Researcher: How does a binder grip a surface where arginines and other polar groups sit beside greasy side chains, when covering a charge means stripping away its water? That is the problem on this sugar metabolism cluster protein from Halobacteria, whose sequence here may be a single domain.

The target is: MAVTKTLPKGWQLRHKQQYRDSFIERDYTRIAYSDGDRTIYINDIQKPNSFEGWRFLVRVQGTDNRQLGITEDLSEAETIAREYMRE

The starting minibinder is: MSLAFLQLLLLKTYMENPREFAKLAKEILEDFIEEYKDSSPSLVDKIKTAVKKADEVSKKGKTKEEFLNAFQLVRSAVDDVEDYEIEKANQ

The predicted pose of the binder on its target:
């Protein structure tokens, strides 16, 4: 899945981790973008039975603290993050 | 237990039983205060703030909003711990 290289002005990729976690025995994704005052996290989450289609949790913390969305695909999560960055 | 597993466990517990989430989060983060006491004052303060909130709602929480606020503070603290560990590993 392609991740765009250009972020809105002021935002930078702080951390990106995509690896196989031996404790949970599956691939794990954690991405963090920051503008210095806020950090947006895209975290891999276990899909609960009552939340069909859940895979990625998108949150912001810092001077704004809230959940931005939950998606099935990483590309959808990246879109939510980018839309927030443009607000 | 990895920090990735911890985040998944805390989210699952919160969704199933917010009061049990608060009890669990308090216990884990109290251990983190000691484990990370020499890391930075801002990280330790954030962990302590999350512990205080988790303890409050575990005992006296009543509304969904109270438990959601606790969840957000706890998750934010664990994210900062994960960031700290990533930065330390890259040194």
């Amino acid at each position: 899945m392609a991740v765009t290289k250009t972020l809105p002005k002021g935002w930078q990729l702080r951390h990106k981790q995509q690896y196989r976690d031996s404790f949970i025995e599956r691939d794990y994704t954690r991405i963090a973008y920051s503008d210095g005052d806020r950090t947006i996290y895209i975290n891999d989450i276990q899909k609960p039975n009552s939340f069909e289609g859940w895979r990625f949790l998108v949150r912001v913390q810092g001077t704004d603290n809230r959940q931005l969305g939950i998606t099935e695909d990483l590309s959808e999560a990246e879109t939510i993050a980018r839309e927030y960055m443009r607000e | 237990m990895s920090l990735a597993f911890l985040q998944l466990l805390l989210l699952k517990t919160y969704m199933e039983n917010p009061r049990e989430f608060a009890k669990l989060a308090k216990e884990i983060l109290e251990d983190f205060i000691e484990e990370y006491k020499d890391s930075s004052p801002s990280l330790v303060d954030k962990i302590k703030t999350a512990v205080k909130k988790a303890d409050e709602v575990s005992k006296k929480g009543k509304t969904k909003e109270e438990f959601l606020n606790a969840f957000q503070l706890v998750r934010s603290a664990v994210d900062d711990v994960e960031d700290y560990e990533i930065e330390k590993a890259n040194q």

Modeller: The site spans β-strands and neighbouring loops, which the binder meets mainly with helices 1 and 4. All structures and shifts in binding here are predictions, not measurements.

Researcher: Take Leu8Tyr with Arg75Phe. The binder's Leu8, in helix 1, rests against target Ile24, Ile45 and Gln46. Its Arg75, in helix 4, hydrogen-bonds to target Asn43 and lies on Leu57 and Arg59.

Modeller: This mutant is predicted to stabilize the complex greatly, and both changes are kept. Tyr8 meets target Ile45, Lys47 and Trp54, while Phe75 covers target Leu57 and Arg59, with a backbone hydrogen bond to the latter. Binder Gln7 gains hydrogen bonds to target Tyr28 and Asn43. Removing a positive charge beside Arg59 probably helps, as may the broader ring at position 8, but their shares cannot be separated.

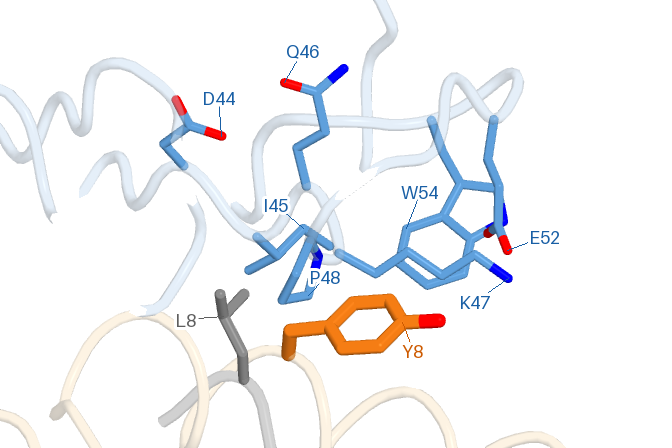
Leu8Tyr, with the old side chain gray and the new one orange, near target Ile45, Lys47 and Trp54 in blue. The close-ups each come from a single predicted structure, whose polar contacts are dashed; some don't hold up in repeat predictions, and the text doesn't count them.

Researcher: What about Met1Leu with Phe75Trp? Met1, at the binder's tip, only grazes target Phe23, and Phe75 covers target Leu57 and Arg59.

Modeller: Against the best design so far, the pair is predicted to be severely damaging. No reliable bound arrangement emerges, so it is only a guess that tryptophan is too bulky here.

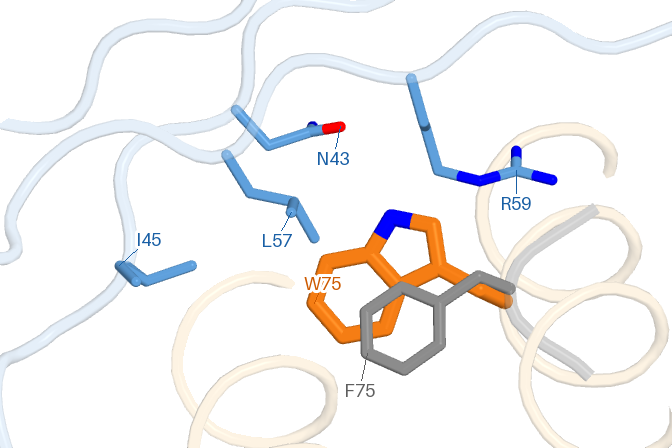
Phe75Trp beside target Leu57 and Arg59.

Researcher: And Asp79Gln with Asp80Trp, in helix 4? Asp79 forms salt bridges with target Arg30 and Arg59 and touches Tyr41 and Asn43. Binder Asp80 hydrogen-bonds to target Gln61.

Modeller: They are predicted to destabilize the complex sharply, leaving the binder's placement uncertain. Losing negative charge opposite the arginines is a plausible cause.

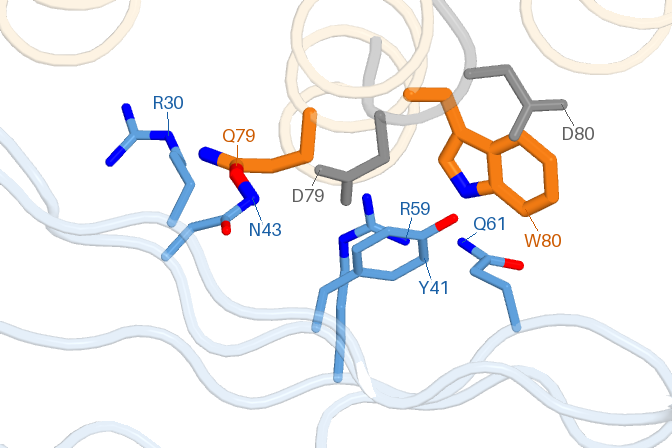
Asp79Gln and Asp80Trp with target Arg30, Arg59 and Gln61.

Researcher: How does Ala4Lys with Glu87Lys fare? Ala4, in helix 1, sits against target Tyr28, while Glu87, in helix 4, brushes target Arg14 and His15.

Modeller: It is predicted to be very damaging, with no dependable structure. The added positive charge may be repelled by this arginine-rich face, and lysine may not fit where alanine does.

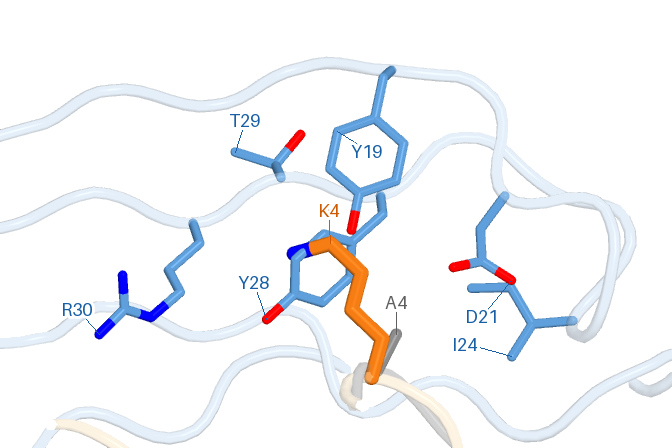
Ala4Lys, overlaid on the earlier design's pose, near target Asp21, Tyr28 and Arg30.

Researcher: Consider Phe71Tyr with Asp79Glu, both in helix 4. Phe71 leans on target Leu57, and Asp79 pairs with target Arg30 and Arg59.

Modeller: This mutant is predicted to be advantageous and becomes the best design so far. Tyr71 hydrogen-bonds to target Gln67. Glu79 keeps the salt bridge to target Arg59, loses the one to Arg30 and gains a hydrogen bond to Gln61. Elsewhere, binder Lys46 reaches target Gln61 and binder Tyr8 meets target Pro48, though some contacts lapse, including binder Leu11 against target Ile45. The new hydroxyl and longer acid may reach polar partners more easily, but neither is tested alone.

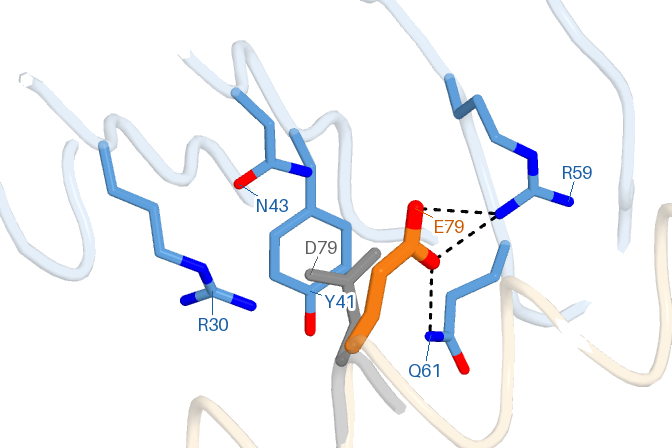
Asp79Glu among target Arg30, Tyr41, Arg59 and Gln61.

Researcher: With those carried forward, what of Phe5Trp and Asp83His? Phe5, in helix 1, rests on target Pro48. Asp83, in helix 4, has a salt bridge to target Arg30 and a hydrogen bond to Tyr41.

Modeller: Together they are predicted to destabilize the complex greatly. Trp5 lies against target Phe23 and Ile24. His83 touches target Tyr41 and hydrogen-bonds to Asn43, but the salt bridge is gone, and the new contacts probably fail to repay that loss.

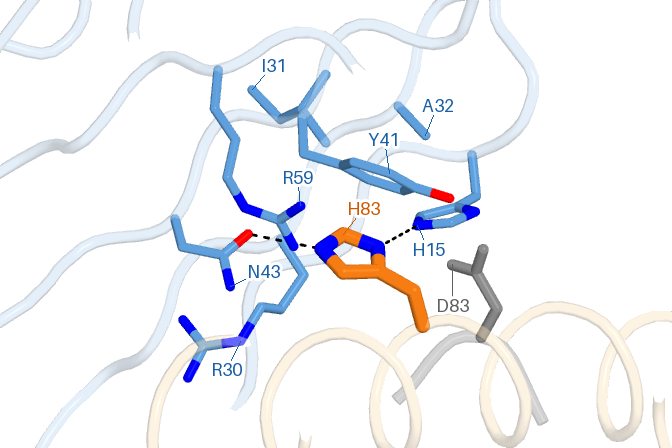
Asp83His near target Arg30, Tyr41 and Asn43.

Researcher: Suppose Phe5Leu comes with Lys12Asn, also in helix 1. Phe5 contacts target Pro48, and Lys12 just skims target Trp54.

Modeller: That is predicted to be highly damaging, and no trustworthy pose results. Leucine may replace the ring poorly, but these modest contacts don't explain so large an effect.

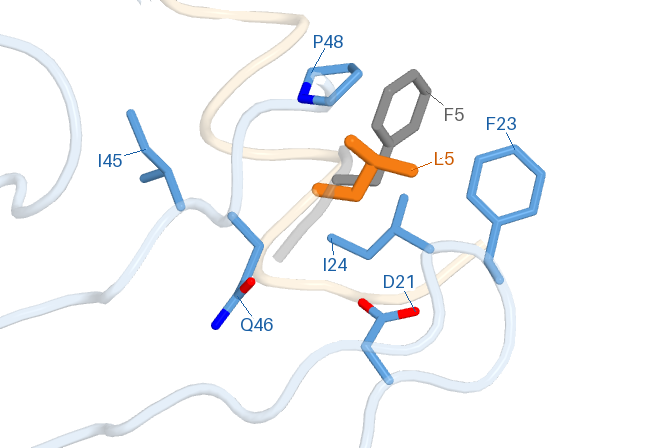
Phe5Leu, placed on the earlier design's pose, near target Phe23, Ile24 and Pro48.

Researcher: What happens with Tyr8Glu and Glu82Asp? Tyr8 lies along target Ile45, Lys47 and Pro48, and Glu82, in helix 4, forms a salt bridge with target Arg30.

Modeller: The mutant is predicted to destabilize the complex severely, and its contacts cannot be assigned. Glutamate presumably lacks the flat surface that suits this target loop, while the shorter aspartate may fall short of the arginine.

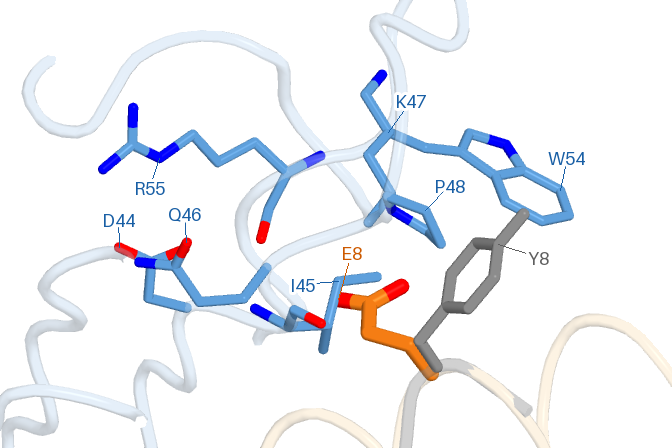
Tyr8Glu, overlaid on the earlier design's pose, beside target Ile45, Lys47 and Pro48.

Researcher: And Phe5Leu with Gln7Asn? In helix 1, Phe5 meets target Pro48 and Gln7 rests against target Asn43.

Modeller: These changes are predicted to be strongly damaging. Leu5 still reaches target Pro48 and adds Phe23, but Asn7 only grazes target Asn43, Asp44 and Ile45. Binder Ser76 and Glu79 also lose hydrogen bonding to target Gln61, suggesting that smaller side chains in helix 1 can unsettle helix 4.

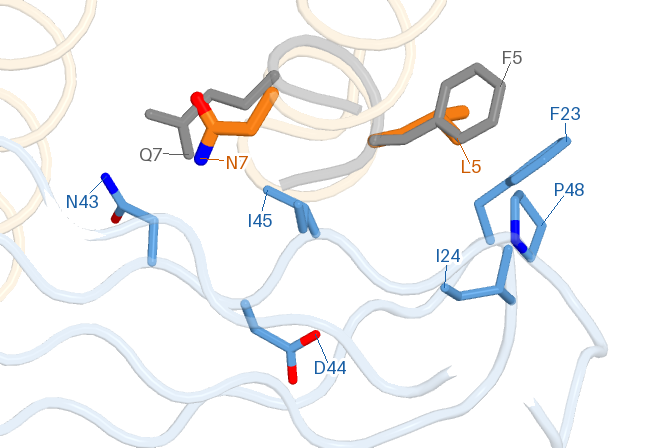
Phe5Leu and Gln7Asn with target Phe23, Asn43 and Pro48.

Researcher: Take Phe5Val with Asp83Leu, replacing the ring on target Pro48 and the acid that engages target Arg30 and Tyr41.

Modeller: The combination is predicted to be very damaging, with no settled binding mode. Like histidine, leucine leaves position 83 without a negative charge, which may be the shared problem, although both mutants also alter Phe5.

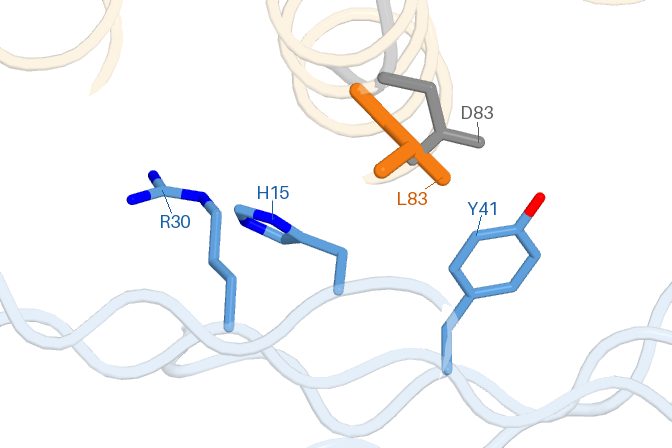
Asp83Leu beside target His15, Arg30 and Tyr41.

Researcher: What about Tyr71Phe with Gln72Tyr? Tyr71 hydrogen-bonds to target Gln67. Its neighbour Gln72 hydrogen-bonds to target Arg59 and Asn65 and lies against Arg66.

Modeller: They are predicted to destabilize the complex greatly. The geometry is unresolved, but removing the hydroxyl and swapping an amide for a bulky ring could disrupt this polar network.

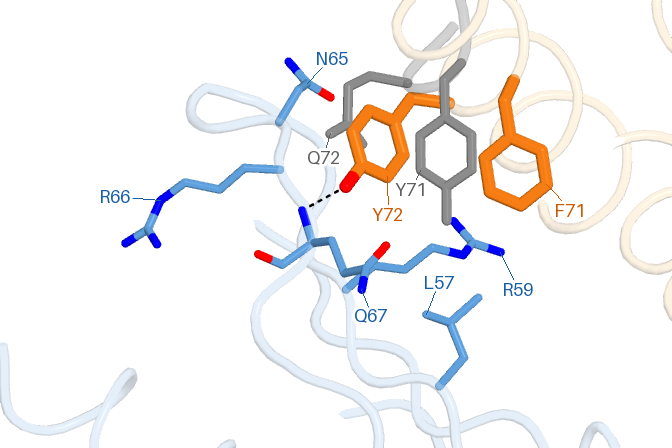
Gln72Tyr and Tyr71Phe near target Arg59, Asn65 and Gln67.

Researcher: How about Glu79Lys with Ile86Val? Glu79 engages target Arg30, Tyr41, Arg59 and Gln61. Further along helix 4, Ile86 covers target His15, Gln17 and Arg30.

Modeller: This pair is predicted to be severely damaging and gives no credible docking. Lysine probably turns attraction to Arg59 into repulsion, and valine offers less surface for packing.

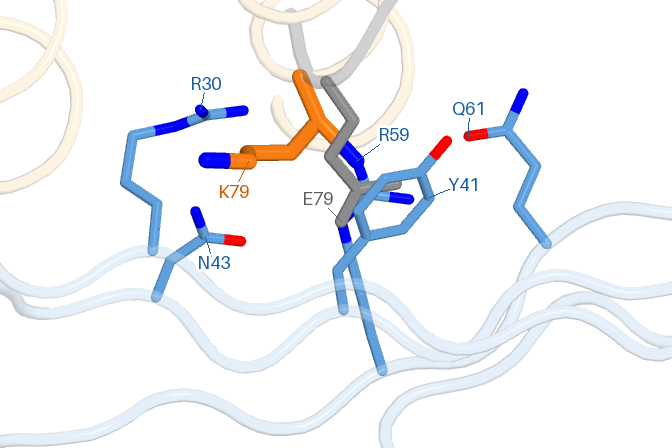
Glu79Lys among target Arg30, Tyr41 and Arg59.

Researcher: And Met15Glu with Gln72Tyr? Met15, in helix 1, lies on target Trp54, while Gln72 contacts target Arg59, Asn65 and Arg66.

Modeller: The mutant is predicted to destabilize the complex sharply, with no clear placement. Tyr72 appears in another damaging pair, which makes it suspect, but putting a charge against tryptophan could also be costly.

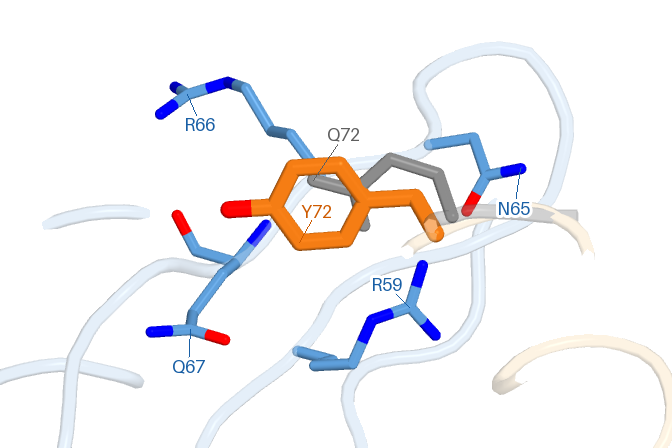
Gln72Tyr, set on the earlier design's pose, beside target Arg59, Asn65 and Arg66.

Researcher: Consider Phe5Tyr with Ser76Asp. Phe5 sits on target Pro48, and Ser76, in helix 4, nestles against target Gln61 and hydrogen-bonds to it.

Modeller: That is predicted to be highly damaging. Without a reliable structure, I can only suggest that aspartate fits the serine's close contact badly, or that the tyrosine hydroxyl lacks a partner.

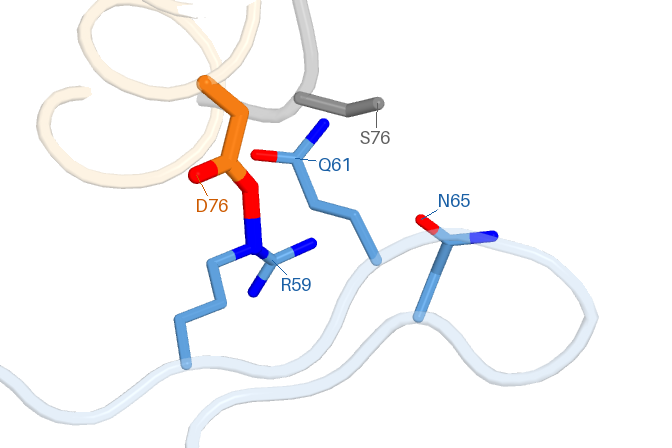
Ser76Asp with target Arg59, Gln61 and Asn65.

Researcher: What of Tyr71Leu with Asp80Gly? The old residues hydrogen-bond to target Gln67 and Gln61, respectively.

Modeller: These are predicted to destabilize the complex severely, leaving the pose in doubt. Neither replacement can make a side-chain hydrogen bond, and glycine may also loosen helix 4.

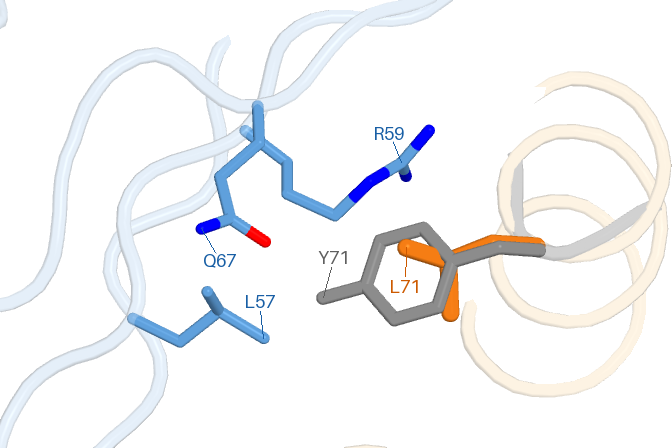
Tyr71Leu, overlaid on the earlier design's pose, near target Leu57, Arg59 and Gln67.

Researcher: Suppose Ala4Asn accompanies Tyr8Asp. Ala4 fits against target Tyr28 and Gln46, and Tyr8 against target Ile45, Lys47 and Pro48.

Modeller: The pair is predicted to be strongly damaging, and the binder finds no convincing position. As with glutamate, an acid at position 8 seems a poor substitute for the ring, though asparagine may add crowding.

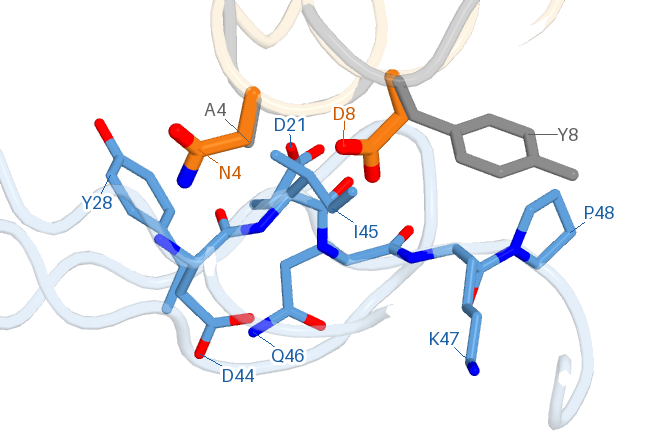
Tyr8Asp and Ala4Asn, placed on the earlier design's pose, with target Tyr28, Ile45 and Pro48.

Researcher: And Ala4Gly with Asn90Asp? Ala4 touches target Tyr28 and Gln46, while Asn90, at the end of helix 4, scarcely reaches target Gln17.

Modeller: This mutant is predicted to destabilize the complex greatly. Gly4 only brushes target Asp44 and Ile45, and Asp90 has no lasting partner. Binder Tyr8 leaves target Pro48, and binder Ser76 loses some contact with target Gln61. Alanine's methyl group may help both to seat helix 1 and to keep it helical.

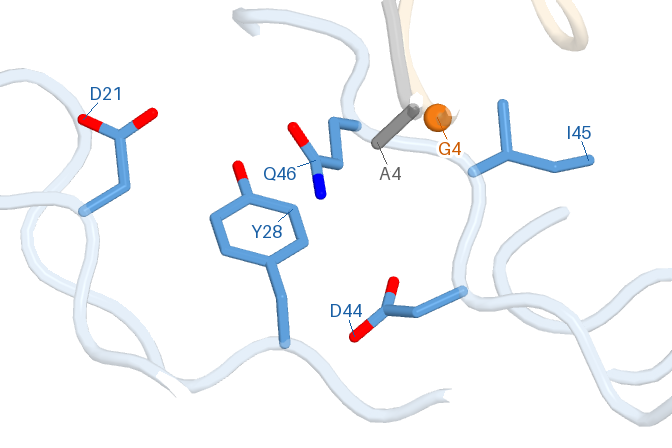
Ala4Gly near target Tyr28, Asp44, Ile45 and Gln46.

Researcher: Which design comes out best overall?

Modeller: The one carrying Leu8Tyr, Phe71Tyr, Arg75Phe and Asp79Glu, a set predicted to be highly advantageous relative to the start.

Its sequence is: MSLAFLQYLLLKTYMENPREFAKLAKEILEDFIEEYKDSSPSLVDKIKTAVKKADEVSKKGKTKEEFLNAYQLVFSAVEDVEDYEIEKANQ

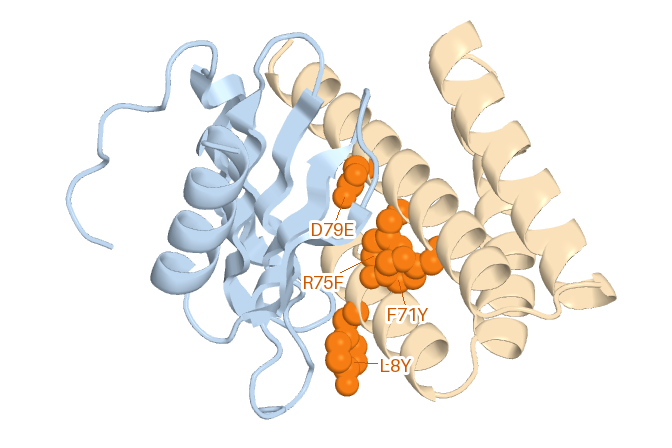
The whole final complex, with the target pale blue, the binder pale orange and side chains that differ from the start as orange spheres.

Researcher: So what does this target want from a binder?

Modeller: On helix 4, the predictions favor acids facing arginines: Glu79 for target Arg59, and Glu82 and Asp83 for target Arg30. They favor an uncharged ring, Phe75, over target Leu57 and Arg59, and nonpolar Ile86 by target His15. Binder Tyr71, Gln72, Ser76 and Asp80 supply hydrogen bonds around target Gln61, Asn65 and Gln67.

On helix 1, they favor close packing: small Ala4 against target Tyr28, Gln7 against target Asn43, aromatic Phe5 and Tyr8 on the target loop around Pro48, and Met15 on target Trp54.

Because the changes come in pairs, each preference is an inference. With that caution, the predictions argue against positive charge near the target's arginines, acids on its nonpolar patches, extra bulk at binder positions 72 and 75, and glycine in the contacting helices.